# Replacing residues in an antibody Fv against a DUF2793 protein

The target is a DUF2793 domain-containing protein from Phenylobacterium.

Target sequence: MAASTTVFATGSALGVKLGATATSTPAFAALTRFFGNDGHDYLYVKAHGTISSTGTCIIGAAGSASTDSGSAGWTANVPSGAVANQYFFVKRTTLA

Starting Fv, numbered sequentially along each chain: VH: DVQLQESGPGLVKPSQSLSLTCTVTGYSITSFAYWNWIRQFPGNELEWMGYINHRGIIAYNPSLKSRISITRDTSKNQFFLQLNPVTTEDTATYYCARDNEENTLLEYWGQGTLVTVSA VL: DIKMTQSPSLMSASPGEKVTMTCSASSSLAPKYWYQQKPRSSPKPWIYLTTNLVSGVPARFSGSGSGTSYSLTISSMEAEDAATYYCQQYYDNQYTFGAGTKLEIK

This is the structural model for those sequences.
Amino acid sequence: MAASTTVFATGSALGVKLGATATSTPAFAALTRFFGNDGHDYLYVKAHGTISSTGTCIIGAAGSASTDSGSAGWTANVPSGAVANQYFFVKRTTLA
Amino acid sequence: DVQLQESGPGLVKPSQSLSLTCTVTGYSITSFAYWNWIRQFPGNELEWMGYINHRGIIAYNPSLKSRISITRDTSKNQFFLQLNPVTTEDTATYYCARDNEENTLLEYWGQGTLVTVSA
Amino acid sequence: DIKMTQSPSLMSASPGEKVTMTCSASSSLAPKYWYQQKPRSSPKPWIYLTTNLVSGVPARFSGSGSGTSYSLTISSMEAEDAATYYCQQYYDNQYTFGAGTKLEIK
């Protein structure tokens, strides 16, 4: 596994599409935080299992995401969902 | 050191319930991880039975869904398997195992406990 | 529905021989793994995410894969490598194991 822990700048990533299709090669370090033009925070996370395109997600300390029916505060924002080991964005469900 | 240890009766009669405990030391079962039950039949085939994760979310092998229950007791740092009813085809060595957060590798396994189902 | 084909089921190799065993997964995207098991022991993690050796695994082991097919290779067989090897995938939130390859030393 390549060095997926590469640190990226946050808050200044203009033009990054925060709803990109999941990929197996990370574009950013897990837990990289972004601010969307919709007023929501986003995190870049790694799927721990099958993720639906808008499912509620639990986020682990290492940036892993799994689907949960609970109120975890994060919602997947990933066209066509993700499978385990793919990277994608989650959106903070409420405006902070 | 993370350690998992299976315990429970080694002999169960057909049509009764199989109940096993996995006792975890060196890692909290509420920390991010998926806690799995896996069994190995006398012919050495491995079958994943199901998991309970650190938030209590459960998934089961569809072939067992009508008979299986996985629960936990976070105060004792234990999780449990119930399989009801059993037949002689459920004779196997039962393992508990933990995956890891980063790559879903089943990293830690218990020693296994043989459960024989016979009259 | 979810199936893994692992071959061969049994093989033998002399010390120094190259050994290759193969599995077929459900999807090219499914994470793929190998476990080593010796008698009276639980399976041990061996290779994760197709190519990565678990810490402590000898460098003579390697993993490779293309599409749904993936393989474990031992470049030069040693007596301690005699064991049963299981492939495994994580697909559709299920851990699915191959039937195993028993590797014996000649």

Every structure and outcome here is computed from a structural model, so the effects are plausible predictions that no measurement has confirmed.

## Variant 1

What follows from tyrosine in place of heavy-chain Glu102 and leucine in place of light-chain Pro31?

The variant comes out about level in the prediction, so the starting design remains the current lead. Position 102 in CDR-H3 hydrogen-bonds to target Lys46 through its backbone, which tyrosine preserves. In CDR-L1, Leu31 touches target Asn85 as well as Ala84, without evident benefit.

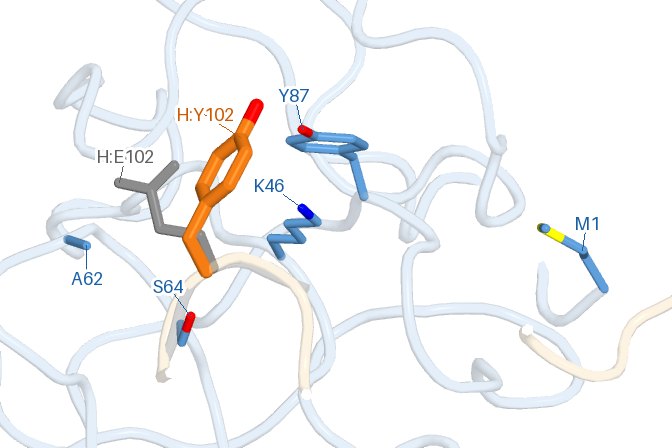
Tyrosine (orange) in place of heavy-chain Glu102 (gray), with target residues including Lys46, Ala62 and Ser64 in blue. Only one of the repeated predictions is pictured each time, with dashes for its possible hydrogen bonds; the text goes by what most predictions agree on, which may be fewer bonds.

## Variant 2

How does the heavy chain fare with tyrosine in place of Phe32, arginine in place of Tyr34 and leucine in place of Thr104?

It comes out far behind in the prediction. All three original residues, two in CDR-H1 and one in CDR-H3, rest against target His48. Disturbing that cluster may be costly, but the variant cannot be placed reliably, so its contacts are unknown.

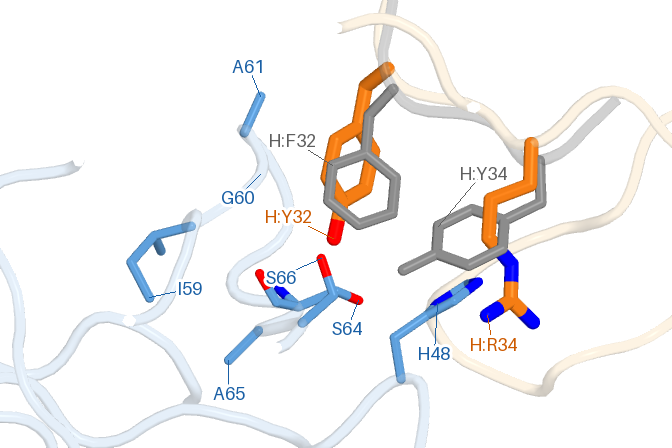
Heavy-chain Tyr32 and Arg34 overlaid on the earlier pose, with target His48, Gly60 and Ser66.

## Variant 3

What happens with valine in place of heavy-chain Glu102, valine in place of light-chain Leu29 and histidine in place of light-chain Tyr90?

The set is computed to be roughly neutral and is not kept. Val102 retains the backbone bond to target Lys46, and position 29 in CDR-L1 stays peripheral. His90 in CDR-L3 holds target Ala84 but loses Gly49, suggesting that the latter contact is dispensable.

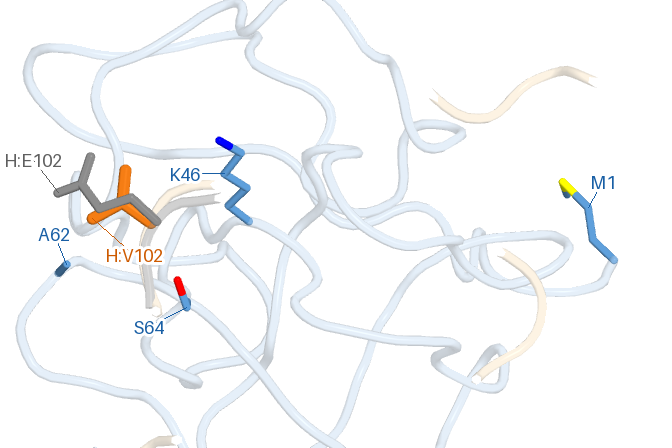
Valine in place of heavy-chain Glu102, with target Lys46, Ala62 and Ser64.

## Variant 4

What comes of glutamate in place of both Arg55 and Asp99, plus arginine in place of Thr104, all in the heavy chain?

These replacements are computed to be strongly unfavorable. In the current lead, Arg55 in CDR-H2 lies against target Ile58, while Asp99 in CDR-H3 hydrogen-bonds to target His48, which Thr104 also touches. Longer charged side chains may crowd the histidine, though no dependable pose shows this.

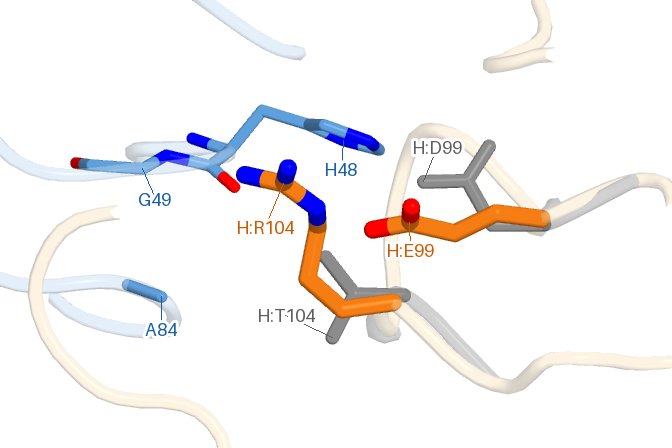
Heavy-chain Arg104 and Glu99 overlaid on the earlier pose, with target His48, Gly49 and Ala84.

## Variant 5

What does lysine do in place of both heavy-chain Glu102 and light-chain Asn93?

The prediction hardly moves, and the current lead stays. Lys102 keeps the backbone bond to target Lys46 and adds contact with Ala62. In CDR-L3, Lys93 trades a hydrogen bond to the backbone of target Thr50 for simple packing. Position 102 appears tolerant, probably because its bond needs no particular side chain.

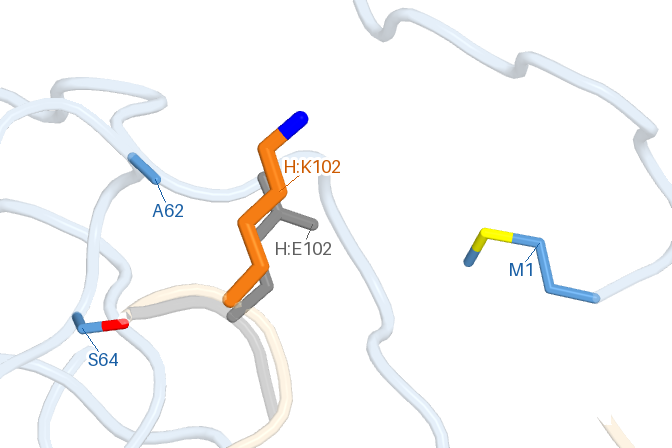
Lysine in place of heavy-chain Glu102, with target Met1, Ala62 and Ser64.

## Variant 6

How do proline in place of heavy-chain Tyr34 and tyrosine in place of heavy-chain His54 perform?

The pair falls far behind in the prediction. Tyr34 originally meets target His48 and Ser66, whereas His54 in CDR-H2 only grazes target Ile58. Proline removes an aromatic ring and constrains the backbone, a possible cause that stays speculative without a trustworthy pose.

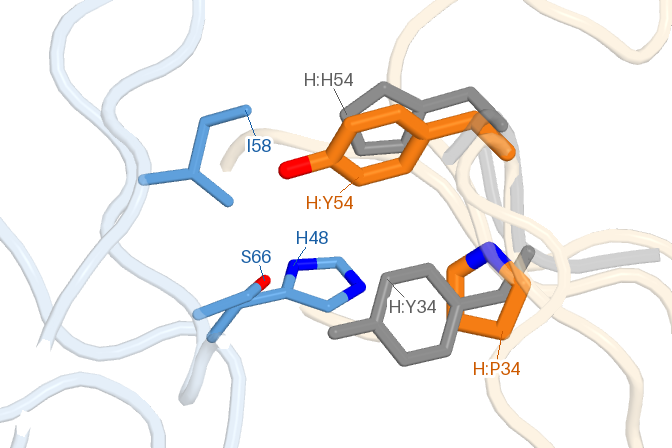
Heavy-chain replacements Pro34 and Tyr54, with target His48, Ile58 and Ser66.

## Variant 7

What results from tyrosine in place of heavy-chain Phe32 and leucine in place of heavy-chain Ile57?

The variant is computed to be unfavorable. Tyr32 keeps the ring's packing and adds hydrogen bonds to target His48 and the Ser66 backbone. In CDR-H2, Leu57 touches target Asp68 as isoleucine does. These contacts do not explain the setback, and extra hydrogen bonds evidently guarantee no gain.

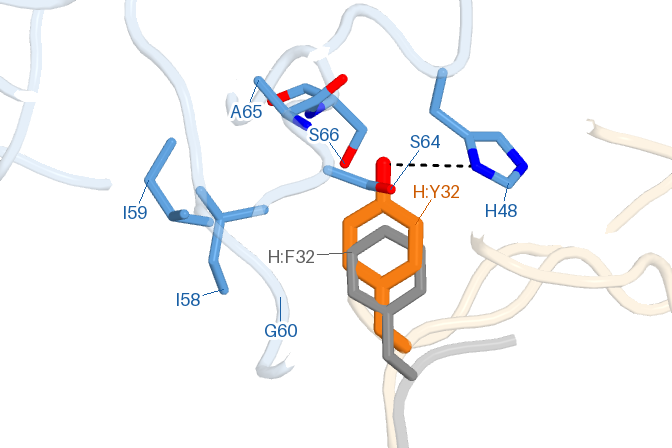
Tyrosine in place of heavy-chain Phe32, with target His48, Gly60, Ser64 and Ser66.

## Variant 8

What about tyrosine in place of heavy-chain Phe32, leucine in place of heavy-chain Asn100 and serine in place of light-chain Asn52?

This combination comes out far behind in the prediction, with no reliable placement. In the current lead, Asn100 in CDR-H3 only brushes target His48, and Asn52 in CDR-L2 makes no consistent contact. Suspicion falls on the recurring Tyr32, although it never appears alone.

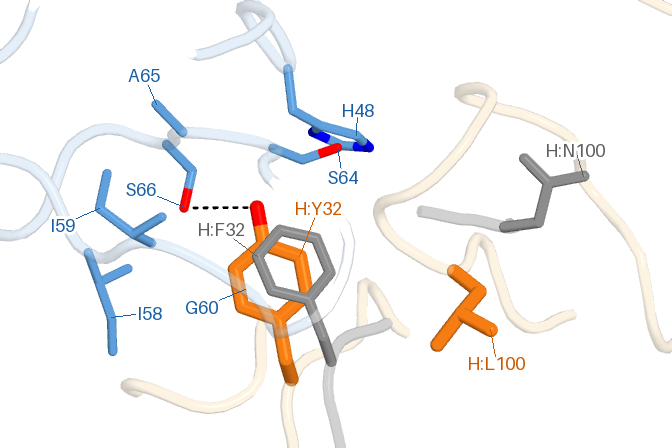
Heavy-chain replacements Tyr32 and Leu100, with target His48, Gly60 and Ser64.

## Variant 9

What follows from alanine in place of heavy-chain Arg55 and asparagine in place of heavy-chain Thr104?

The variant comes out ahead in the prediction and becomes the current lead. Where threonine simply rests against target His48, Asn104 also hydrogen-bonds to its backbone and side chain. An amide can both donate and accept such bonds, which may suit this spot. Ala55 largely gives up target Ile58, while heavy-chain His54 gains a bond to target Ser66. Either replacement could be responsible.

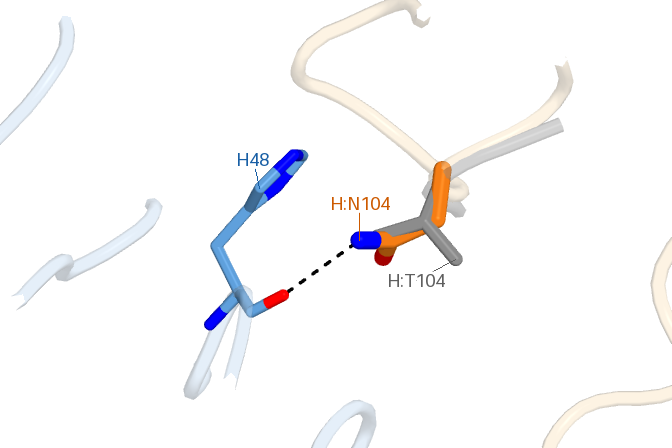
Asparagine in place of heavy-chain Thr104, with target His48.

## Variant 10

How does CDR-H3 respond to isoleucine in place of heavy-chain Glu101 and tyrosine in place of heavy-chain Asn104?

The change is computed to be highly unfavorable. Glu101 hydrogen-bonds to the target backbone from Ala61 through Ser64, which an isoleucine side chain cannot do. Tyrosine may also be too bulky to mimic Asn104 at target His48. The variant's own pose is too uncertain to interpret.

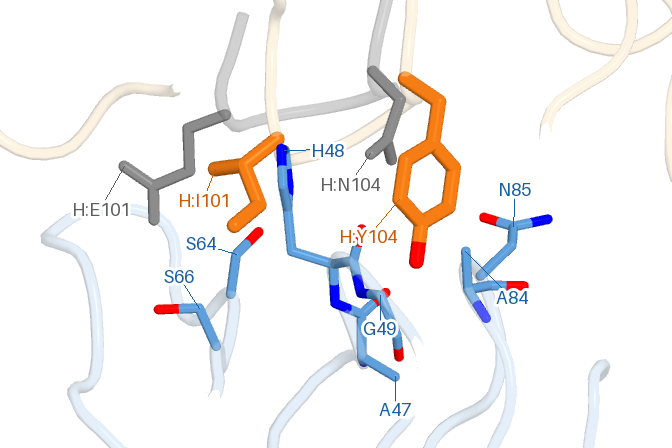
Heavy-chain Ile101 and Tyr104 overlaid on the earlier pose, with target His48, Ser64 and Asn85.

## Variant 11

What happens in CDR-H2 with proline in place of heavy-chain His54 and serine in place of heavy-chain Ala55?

The pair is computed to be favorable, and both enter the current lead. Ser55 gains a hydrogen bond to target Asp68. Pro54 loses histidine's bond to target Ser66, but heavy-chain Tyr34 and Asn53 now bond to that serine, and heavy-chain Phe32 reaches target Ile58. Part of the benefit may therefore come through neighbors.

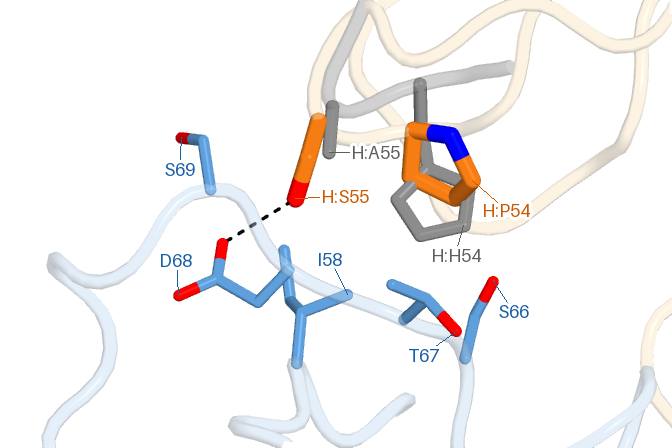
Heavy-chain replacements Pro54 and Ser55, with target Ile58, Ser66 and Asp68.

## Variant 12

What comes of tyrosine in place of heavy-chain Asn53 and valine in place of heavy-chain Asn104?

The prediction puts this variant far behind. Asn53 in CDR-H2 hydrogen-bonds to target Ser66 and the Thr67 backbone, whereas Tyr53 merely leans on Ser66. Val104 likewise touches target His48 without bonding to it. Packing seems a poor substitute for these polar interactions.

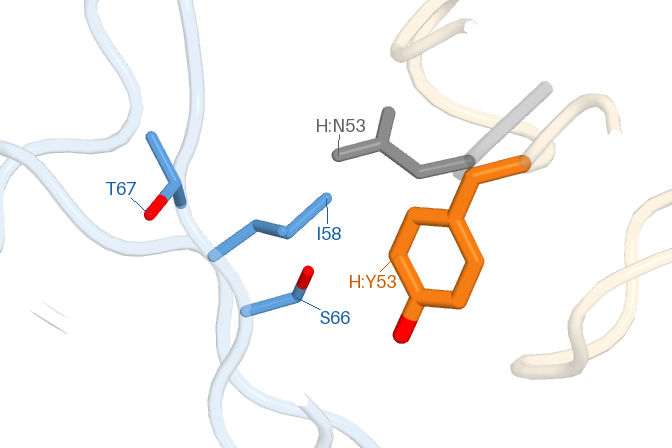
Tyrosine in place of heavy-chain Asn53, with target Ile58, Ser66 and Thr67.

## Variant 13

How do histidine in place of heavy-chain Tyr34 and asparagine in place of heavy-chain Asp99 fare?

Together they are computed to be strongly unfavorable, and no credible pose emerges. Histidine lacks the reach of Tyr34, which bonds to target Ser66, while asparagine removes the charge from a partner of target His48. Either loss could matter, despite the similar shapes.

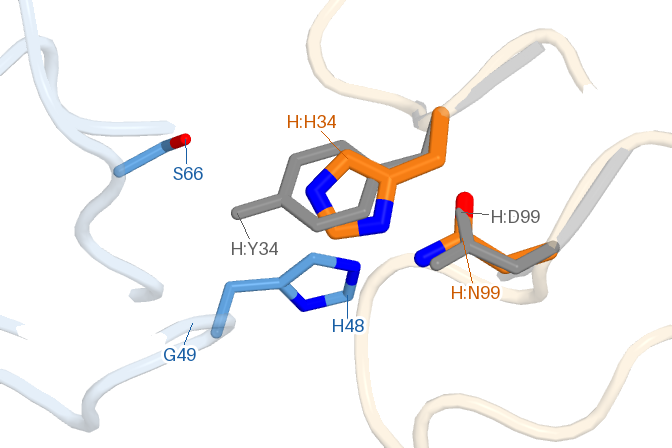
Heavy-chain His34 and Asn99 overlaid on the earlier pose, with target His48, Gly49 and Ser66.

## Variant 14

What results from glycine in place of heavy-chain Phe32 and phenylalanine in place of heavy-chain Asn103?

The variant lands far behind in the prediction. Phe32 covers target His48 and the strand segments Ile58 to Gly60 and Ser64 to Ser66, while Asn103 in CDR-H3 only skims target Lys46. Losing the broad ring contact is the likelier cause, though the new arrangement is unresolved.

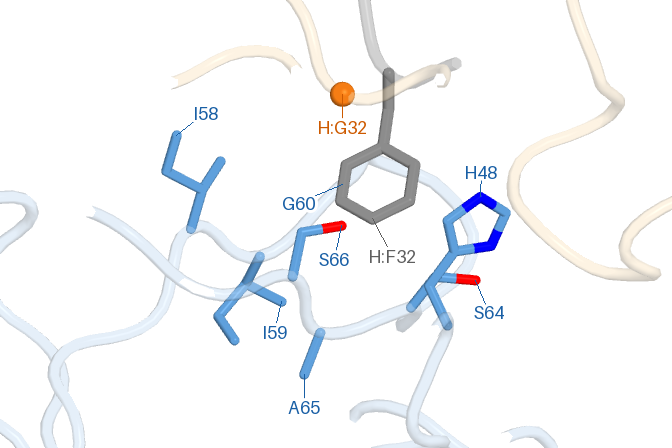
Glycine in place of heavy-chain Phe32, with target His48, Ile58, Gly60 and Ser66.

## Variant 15

What does asparagine do in place of both heavy-chain Phe32 and heavy-chain Ile57?

The computed effect is very unfavorable. Asn32 makes only glancing contact with the patch that phenylalanine covers. Asn57 keeps target Thr67 but loses Asp68 and Ser69. Small polar side chains apparently cannot supply the same packing, even beside polar target residues.

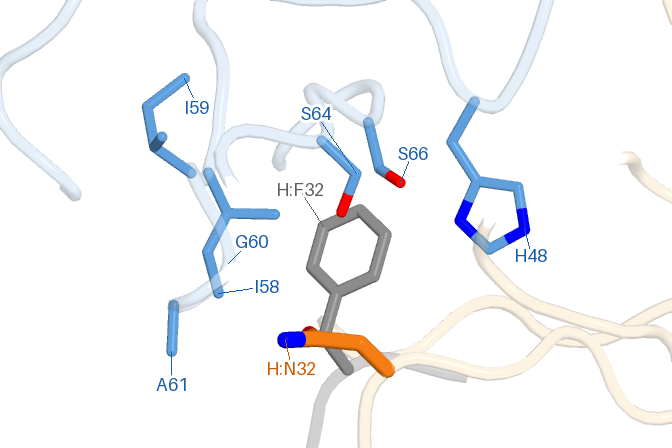
Asparagine in place of heavy-chain Phe32, with target His48, Gly60 and Ser64.

## Variant 16

What about histidine in place of heavy-chain Tyr34 and valine in place of heavy-chain Ser55?

This variant comes out behind in the prediction. His34 still touches target His48 but no longer reaches Ser66, and heavy-chain Asn53 also loses its bond to that serine. Val55 exchanges the bond to target Asp68 for contact with Ile58. The thinner network around target Ser66 may explain the decline.

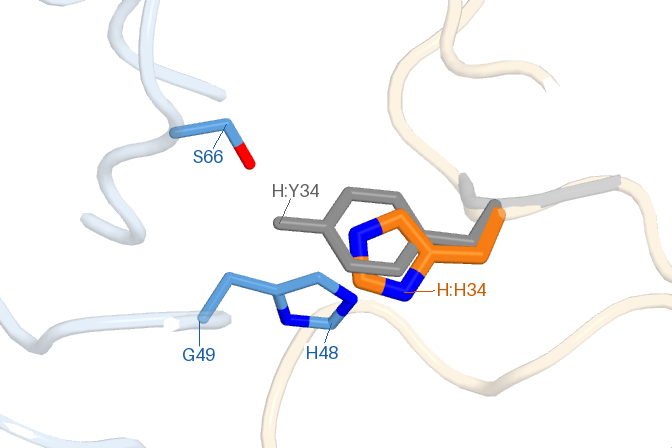
Histidine in place of heavy-chain Tyr34, with target His48, Gly49 and Ser66.

## Variant 17

How does the heavy chain fare with alanine in place of Ser55, tyrosine in place of Ala59 and glutamine in place of Asn104?

It comes out ahead in the prediction, and all three join the current lead. Gln104 keeps the bond to the backbone of target His48 and trades the bond to its side chain for one to target Asn85, plausibly through greater reach. Ala55 rests on target Asp68 without serine's hydrogen bond, and Tyr59 in CDR-H2 adds a light touch on target Thr67. Heavy-chain Glu101 loses some contacts, so the source of the gain is unclear.

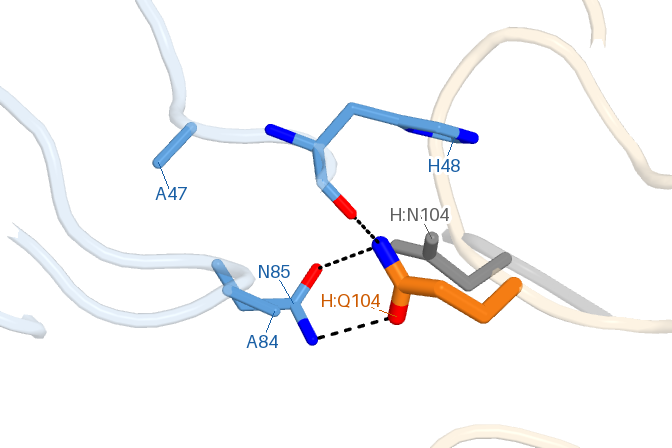
Glutamine in place of heavy-chain Asn104, with target His48, Ala84 and Asn85.

## Variant 18

What follows from arginine in place of Ala55, alanine in place of Tyr59 and threonine in place of Gln104, all in the heavy chain?

Restoring these starting residues is computed to be strongly unfavorable. Thr104 loses the bonds to target His48 and Asn85, and Ala59 no longer reaches target Thr67. Arg55 forms a salt bridge with target Asp68 and heavy-chain Glu101 recovers its contacts, but these gains evidently do not compensate.

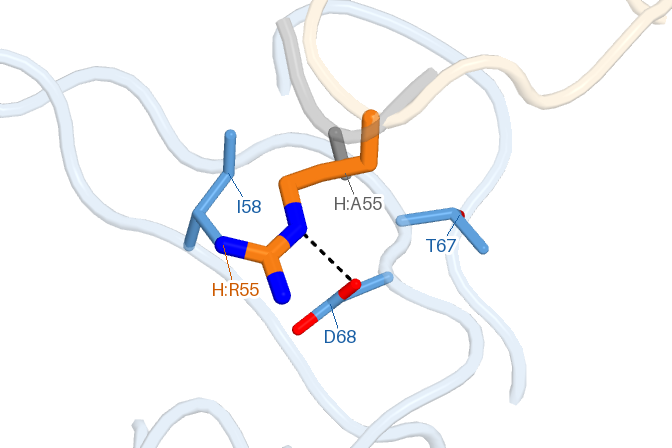
Arginine in place of heavy-chain Ala55, with target Ile58, Thr67 and Asp68.

## What this target wants from a binder

The best design is variant 17, far ahead of the start in the prediction. It carries heavy-chain Pro54, Ala55, Tyr59 and Gln104, with the light chain unchanged.

Final sequence: VH: DVQLQESGPGLVKPSQSLSLTCTVTGYSITSFAYWNWIRQFPGNELEWMGYINPAGIIYYNPSLKSRISITRDTSKNQFFLQLNPVTTEDTATYYCARDNEENQLLEYWGQGTLVTVSA VL: DIKMTQSPSLMSASPGEKVTMTCSASSSLAPKYWYQQKPRSSPKPWIYLTTNLVSGVPARFSGSGSGTSYSLTISSMEAEDAATYYCQQYYDNQYTFGAGTKLEIK

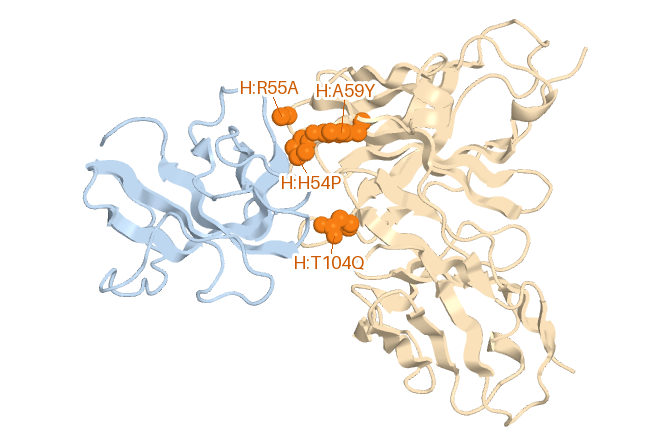
The final complex, with the target pale blue, the binder pale orange and side chains that differ from the start as orange spheres.

The predictions favor a heavy chain that surrounds target His48 and engages the strand bearing Ser66. Because replacements always come in groups, preferences at single positions are inferences.

In the heavy chain, Phe32 supplies broad aromatic packing, Tyr34 and Asn53 hydrogen-bond to target Ser66, and Asp99 bonds to target His48. Ile57 adds nonpolar packing, and Glu101 bonds to target Ser64 through its backbone. Every improved design has an amide at position 104, asparagine or glutamine, and a small residue at 55, alanine or serine.

Heavy-chain position 102 accepts varied side chains, and the changes at light-chain Tyr90 and Asn93 appear tolerated. The predictions argue against replacing heavy-chain Phe32 or Tyr34, even with other aromatics, against altering Asn53, Asp99 or Glu101, and against hydrophobic or bulky charged residues at 104.